Reading the interface between a minibinder and a dioxygenase ferredoxin

The starting design is a helical minibinder of 94 residues, set against the ferredoxin subunit of the bifunctional 3-phenylpropionate/cinnamic acid dioxygenase.

Target sequence: MTAESSSENTRWVRVCAVGDLDDDDAVRLDSRPPVSVFRSNGEYFCVDDTCTHETYSLADGWIENCVVECPLHMAKFCLRTGRPLNPPATTAVGTHPVRIEGGDIHVGLPDSYELKEGARSGTA

Starting design: QLAAIRKAVNPASYGVDDGEFRELVRDLRAKVDFAGVTPEFIDFLEARAREKYEAQKAAARNSGVSSEEKEARIDRKFRRFLHFLRVLYALARQ

Predicted structure:
Amino acid sequence: MTAESSSENTRWVRVCAVGDLDDDDAVRLDSRPPVSVFRSNGEYFCVDDTCTHETYSLADGWIENCVVECPLHMAKFCLRTGRPLNPPATTAVGTHPVRIEGGDIHVGLPDSYELKEGARSGTA
Amino acid sequence: QLAAIRKAVNPASYGVDDGEFRELVRDLRAKVDFAGVTPEFIDFLEARAREKYEAQKAAARNSGVSSEEKEARIDRKFRRFLHFLRVLYALARQ
């Protein structure tokens, strides 16, 4: 049996330069579903951007110690795991891998996520 | 109708561009039940957000010498939430 690593249907998408994202801040990527990249305590995270009630962007939430809080529902989510930390949230937000290459932040998105600009032509 | 909400809210004063404003209005109309959006509800959310904002500003000032960029981001997040509340209420009044 030939040993080989599984190949995932993951698209690596450049988000921005490392210098464009400060600590305790976020950059929203206009994919569908939308995702946001967060930096906190020098670590980078990517989660689905819509709070579980789909009415507020997590990129605009309060970020502290690898946690984001939605001000509308007062729900906190662990950026590392996507899991809710308090009621009323009961459903985790999706998480996605982050990779720094050549001074740029990249995120790995499933093929089912569609990019707003140009990405559609590459999937036929 | 959109023009009336734009005039009532003045998104630019919150640092919100017109594209963001239009998308927010569309999303809220599609997703929100406005029956529960009362002045008391809006006041509650704003008061809580102001408490969090002031705590975050105090923590940023205490974190060191070079806090201006962090404070500016905290200010921006608060203004954007206030804009959200104003749009939410303006829609509820229609």

Every structure and every change in binding described here comes from a computer prediction, not a measurement.

The binder lies on the target mainly through helices 3 and 4. Its K52, Y53, Q56, I74 and K77 gather around the target's W62, a tryptophan on a strand. Its F44, L45, R48, F81 and F84 cover a largely nonpolar surface formed by the target's Y56, P71, L72 and M74. Binder R48 and K52 form salt bridges with target E69, and binder R80 forms one with target D60. Binder K70 and R73 face the target's run of aspartates, D22 to D25, while K31 on helix 2 reaches target E54 and T55.

Each candidate is made from the best design so far, called the reference, and compared with it. Replacements are always in the binder, and residues belong to the binder unless identified as the target's.

1. Q: Is F78G predicted to hold the target more firmly than the reference does? A: No, about as firmly. F78, on helix 4, only grazes target W62, and glycine makes no lasting contact. Q56 and K77 slip off that tryptophan, but A49 settles against it and Y53 gains a hydrogen bond to it, while K52 trades target E69 for target E64. These gains and losses may roughly cancel. The starting design remains the reference.

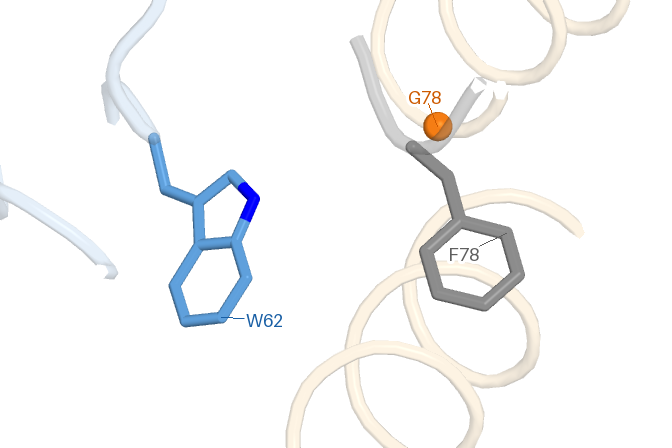
F78G beside target W62, with the old side chain in gray, the new one in orange and the target's residues in blue. Throughout, dashed lines are the polar contacts of just the one model drawn; the description keeps to bonds found in a majority of the models.

2. Q: In predicted binding, is R48W+K77N+F81Y an improvement or a regression? A: A large regression. In the reference, R48 pairs with target E69 and rests on target M74, K77 hydrogen bonds to the backbone of target G61, and F81 lies against target Y56, P71 and L72. The model cannot place the candidate with confidence, so there are no new contacts to interpret. Removing two positive charges from beside an acidic target may hurt, as may the added bulk, but no single replacement can be blamed. All three are discarded.

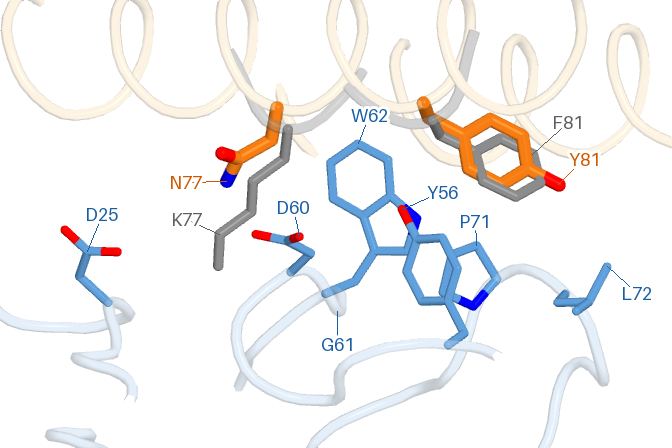
K77N and F81Y, with the candidate laid onto the reference's pose, near target Y56, G61, W62, P71 and L72.

3. Q: Judge R80L: does predicted binding drop? A: Yes, it drops. R80, on helix 4, lies against target D60 and forms a salt bridge with it, whereas leucine keeps no regular contact. D27 comes to rest on target T55, but K70 loses its bridge to target D24, K77 leaves target W62 and F81 leaves target L72. The likely trouble is that the shorter leucine offers nothing in place of the contact with target D60, and its helix loosens as well. R80 stays.

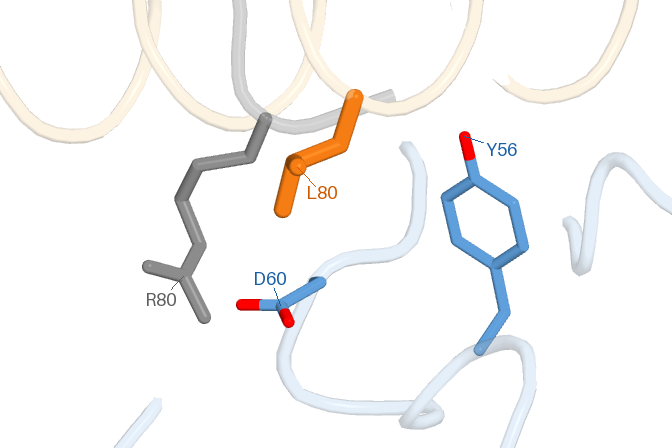
R80L near target Y56 and D60.

4. Q: Is binding expected to be lost with A49N? A: No, a great deal is gained. A49, on helix 3, scarcely reaches target W62. Asparagine hydrogen bonds to that residue and to the backbone of target P71, and also presses against the proline. Its small amide can both donate and accept hydrogen bonds, which seems well suited to linking these two parts of the target. Q56 adds a hydrogen bond to the backbone of target I63 and K77 nestles against target D60 and G61, though F81 loses touch with target L72. A49N is carried forward in the new reference.

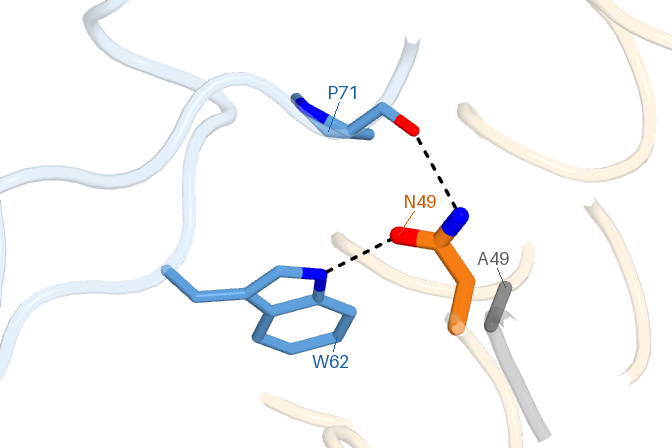
A49N with target W62 and P71.

5. Q: Is K52L+K70S+F84Y positive, negative or null for predicted affinity? A: Strongly negative, most likely. Leucine at 52 keeps the contact with target W62 but cannot bridge to target E69. Serine at 70 gives up the salt bridge to target D24 and merely brushes target D22. Tyrosine at 84 stays on target Y56 and L72 and adds a hydrogen bond to target T55, which does not rescue the combination. The lost charge pairs or the new hydroxyl could contribute, and this candidate cannot separate them. The reference is unchanged.

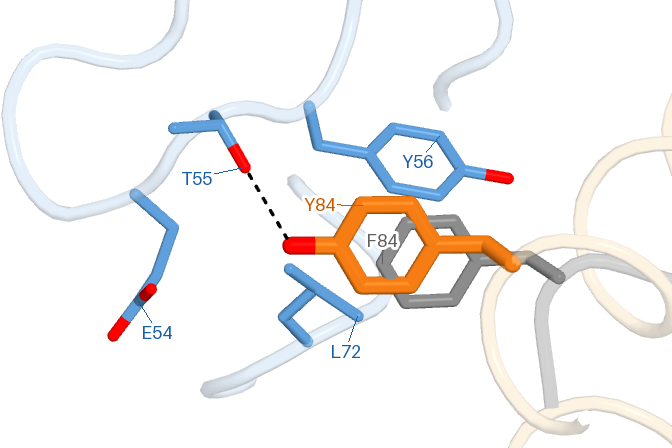
F84Y among target E54, T55, Y56 and L72.

6. Q: Where does L45K+N49Y+F84I land relative to the reference in predicted binding? A: Far below it. Lysine at 45 leaves target L72 for a salt bridge with target E69. Tyrosine at 49 contacts target W62 and hydrogen bonds to its backbone, but loses the link to target P71. Isoleucine at 84 still meets target Y56 and L72. The binder shifts as a whole, making new contacts through L28, K31 and K70, while F44 and R48 come off target M74 and K52 parts from target E69. Plausibly tyrosine is too large for the asparagine's niche, although the other replacements may share the blame. None is kept.

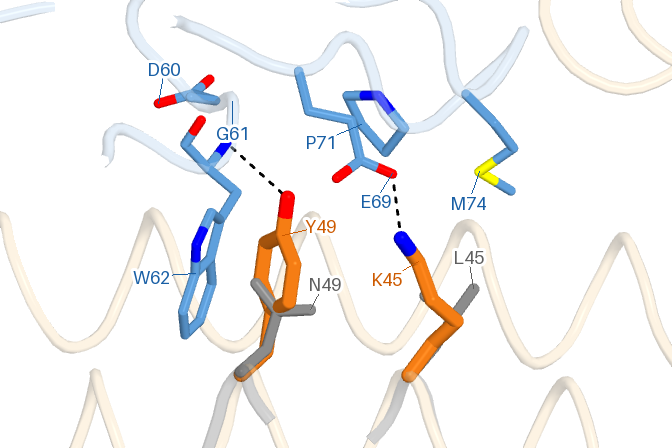
N49Y and L45K, with the old binder laid onto the new pose, near target W62, E69, P71 and M74.

7. Q: Does the model expect D27A+L28A+K77Q to grip the target more firmly than the reference? A: No, less firmly. D27 and L28, on helix 2, only skim target T55; A27 still does, and A28 falls out of contact. Glutamine at 77 keeps much of what lysine does, touching target D60 and W62 and hydrogen bonding to the backbone of target D60 and G61. The contacts therefore explain little. Losing a positive charge near the target's aspartates may matter, or the alanines may support helix 2 less well. The reference stands.

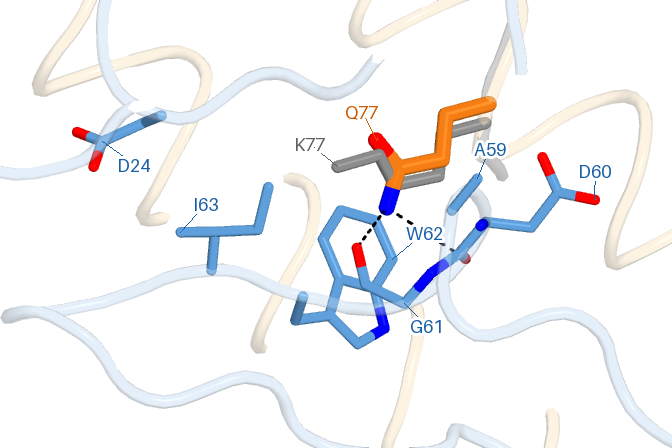
K77Q near target D24, D60, G61 and W62.

8. Q: Does F84M improve or set back predicted binding? A: It sets it back. Methionine touches the same residues as phenylalanine, target Y56 and L72, but F81 loses its packing on target Y56 and K77 its packing on target G61. K70 gains a backbone hydrogen bond to target D23, while R48 moves near the like charge of target K76. A flat, rigid, nonpolar ring may fit this patch and brace its neighbour better than a flexible chain does. That is consistent with the tyrosine and isoleucine candidates, though neither isolates this position. F84 is retained.

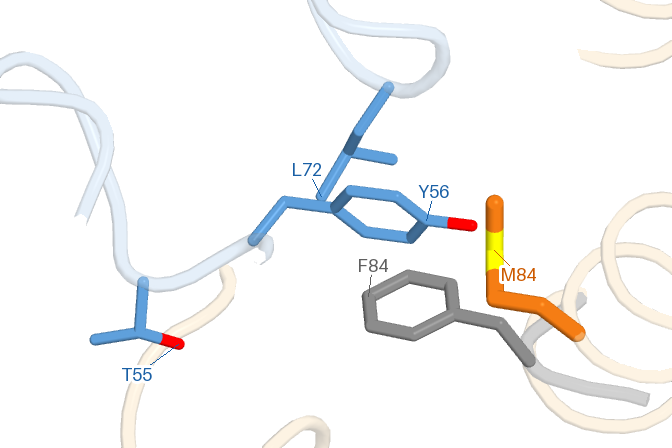
F84M against target T55, Y56 and L72.

9. Q: Judge R48H+E69R+R73M: does modelled binding fall? A: No, it climbs. Histidine at 48 stays on target M74 and adds a hydrogen bond to target E69. The binder's own E69 has no steady partner in the reference, whereas arginine there forms a salt bridge with target D22. Methionine at 73 gives up arginine's bridges to target D22 and D25 and lies against target D24 and D25. R76 takes over the bridge to target D25, and K70 and K77 both gain contacts with target D24. Helix 4 appears to spread its positive charges more usefully along the aspartates, but the credit belongs to the set. All three replacements enter the new reference.

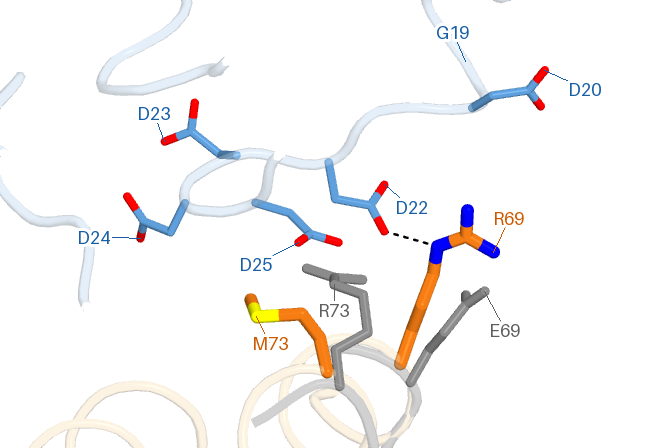
R73M and E69R facing target D22, D23, D24 and D25.

10. Q: Is any predicted binding lost with S63E? A: No, it is essentially preserved. Neither serine nor glutamate at this helix 3 position makes a lasting contact with the target. R69 loses its packing on target D22, at no evident cost. The added negative charge is probably too far from the acidic surface to matter, and S63E is not adopted.

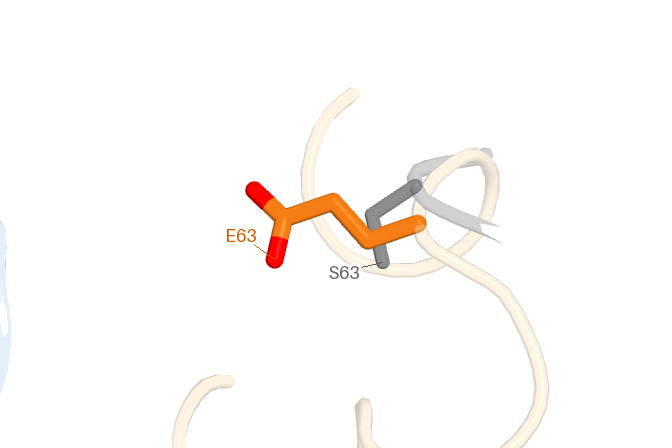
S63E, with no target residue close enough to be drawn.

11. Q: How does Q56F rate for predicted affinity: positive, negative or null? A: Null, most likely. Q56, on helix 3, rests on target W62 and hydrogen bonds to the backbone of target I63. Phenylalanine cannot make that bond but lies against both residues, so added nonpolar contact may compensate. The reference keeps Q56.

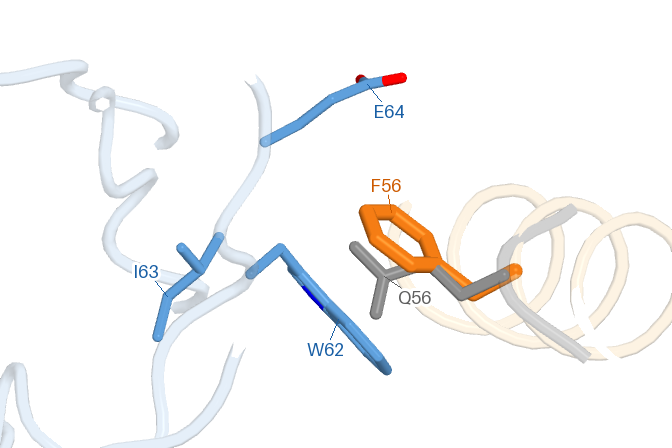
Q56F beside target W62, I63 and E64.

12. Q: Where does the prediction place F41R relative to the reference? A: About on par. F41, on helix 3, just brushes target L72, and arginine has similarly faint contact with target L72 and H73. The position seems too peripheral for even this change of chemistry to count, and the new charge finds no partner. F41 stays.

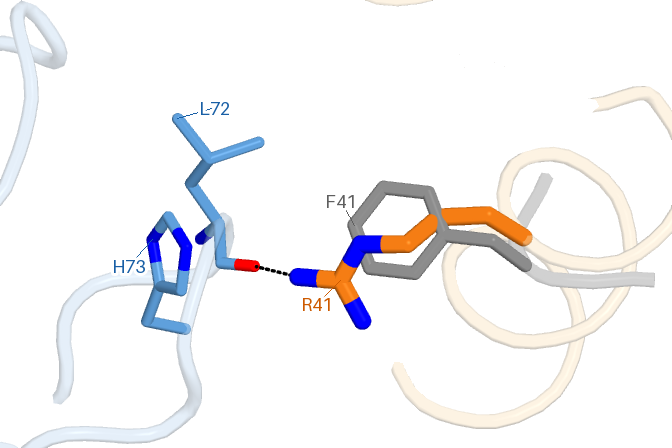
F41R near target L72 and H73.

13. Q: Would H83F leave the target more tightly bound in the model? A: No, about as tightly. Although position 83 adjoins F84 on helix 4, neither histidine nor phenylalanine engages the target. R80 loses its packing on target D60 but keeps the salt bridge. An extra nonpolar ring presumably adds little when it has nothing to cover, and the reference is unchanged.

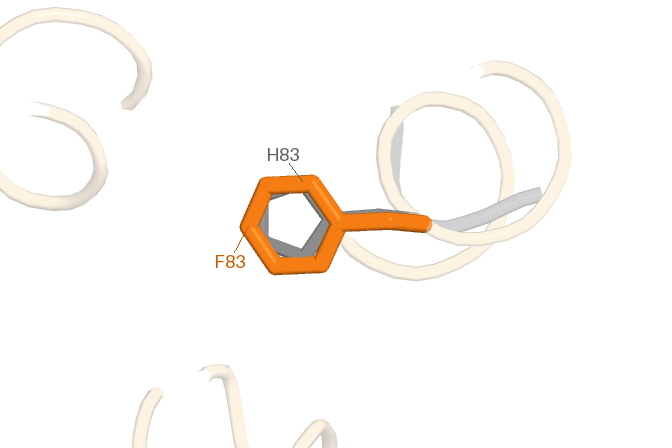
H83F, which has no target residue near enough to show.

14. Q: Is K52M a step forward or back in computed binding? A: Neither; it performs on par. Methionine keeps the contact with target W62, losing both the salt bridge to target E69 and the unfavorable closeness to target K76. Those effects may offset each other. This makes the lost bridge at 52 a doubtful sole cause of the fall in candidate 5, though the side chain and the reference differ here. K52 remains.

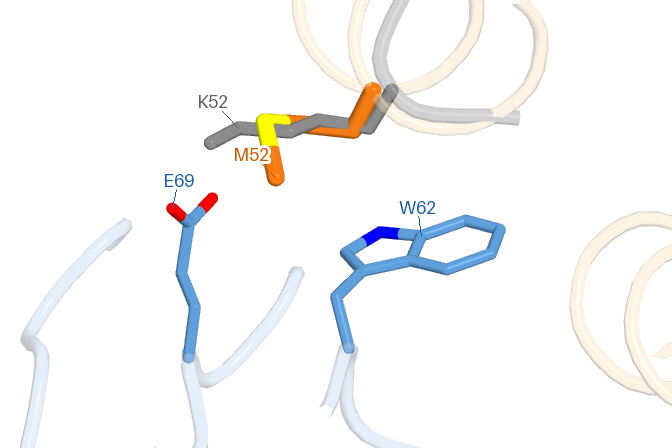
K52M near target W62 and E69.

15. Q: Judge R80Y: does predicted binding decline? A: No, it holds about steady. Tyrosine loses the salt bridge to target D60 but still lies against that residue and also reaches target Y56, while a backbone hydrogen bond between F81 and target Y56 disappears. Set beside R80L, which is made from an earlier reference, this suggests that reaching the target matters more at 80 than charge itself. R80 is kept.

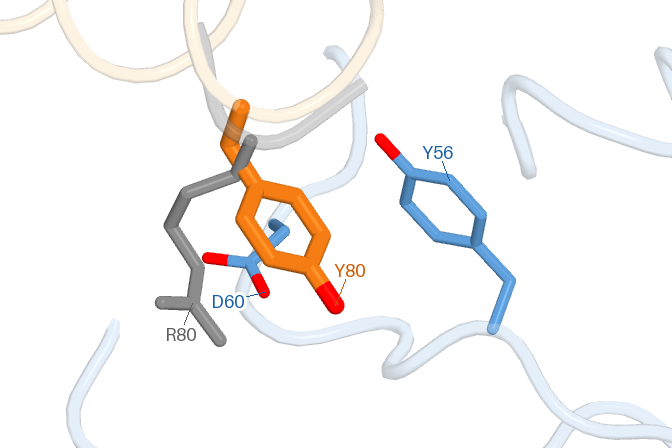
R80Y with target Y56 and D60.

16. Q: Does Y53F cost any predicted binding? A: No, it is much the same. Both rings sit against target W62 from helix 3, and no other contact changes. The ring probably does the work, with little help from the hydroxyl. The reference retains Y53.

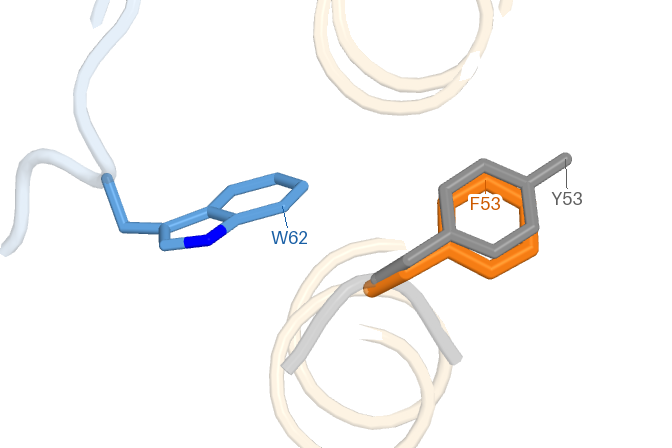
Y53F against target W62.

The best design overall is candidate 9, carrying R48H+A49N+E69R+R73M. It is predicted to bind far better than the starting design, and its interface is modelled with confidence.

Final design: QLAAIRKAVNPASYGVDDGEFRELVRDLRAKVDFAGVTPEFIDFLEAHNREKYEAQKAAARNSGVSSERKEAMIDRKFRRFLHFLRVLYALARQ

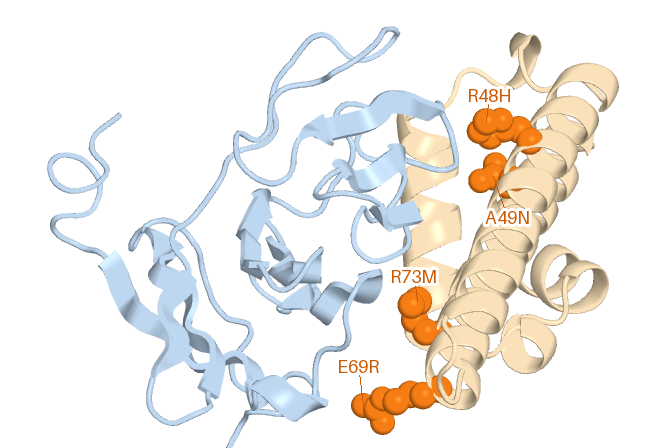
The whole final complex, with the target in pale blue, the binder in pale orange and the side chains that differ from the start as orange spheres.

The predictions favor a binder that surrounds target W62 and ties it to target P71. The clearest gain comes from a small hydrogen-bonding side chain, asparagine, at binder position 49. Positions 52, 53 and 56 each lie on the tryptophan and accept some variety: lysine or methionine, tyrosine or phenylalanine, and glutamine or phenylalanine, respectively. Nonpolar F44, L45, F81 and F84 cover target M74, L72, P71 and Y56, with direct evidence for preferring phenylalanine to methionine at 84.

Along the target's aspartates, the predictions favor positive side chains at 69, 70, 76 and 77, with methionine at 73 and histidine at 48 near target E69, though these are supported only in combination. Position 80 appears to need enough reach to meet target D60, as arginine and tyrosine have, while the replacements at 41, 63, 78 and 83 make little difference. The predictions argue against leucine at 80 and methionine at 84 and, less certainly because they come in groups, against bulky rings at 48 or 49, lysine at 45, tyrosine at 81, tyrosine or isoleucine at 84, and removing the charge at 70 or 77.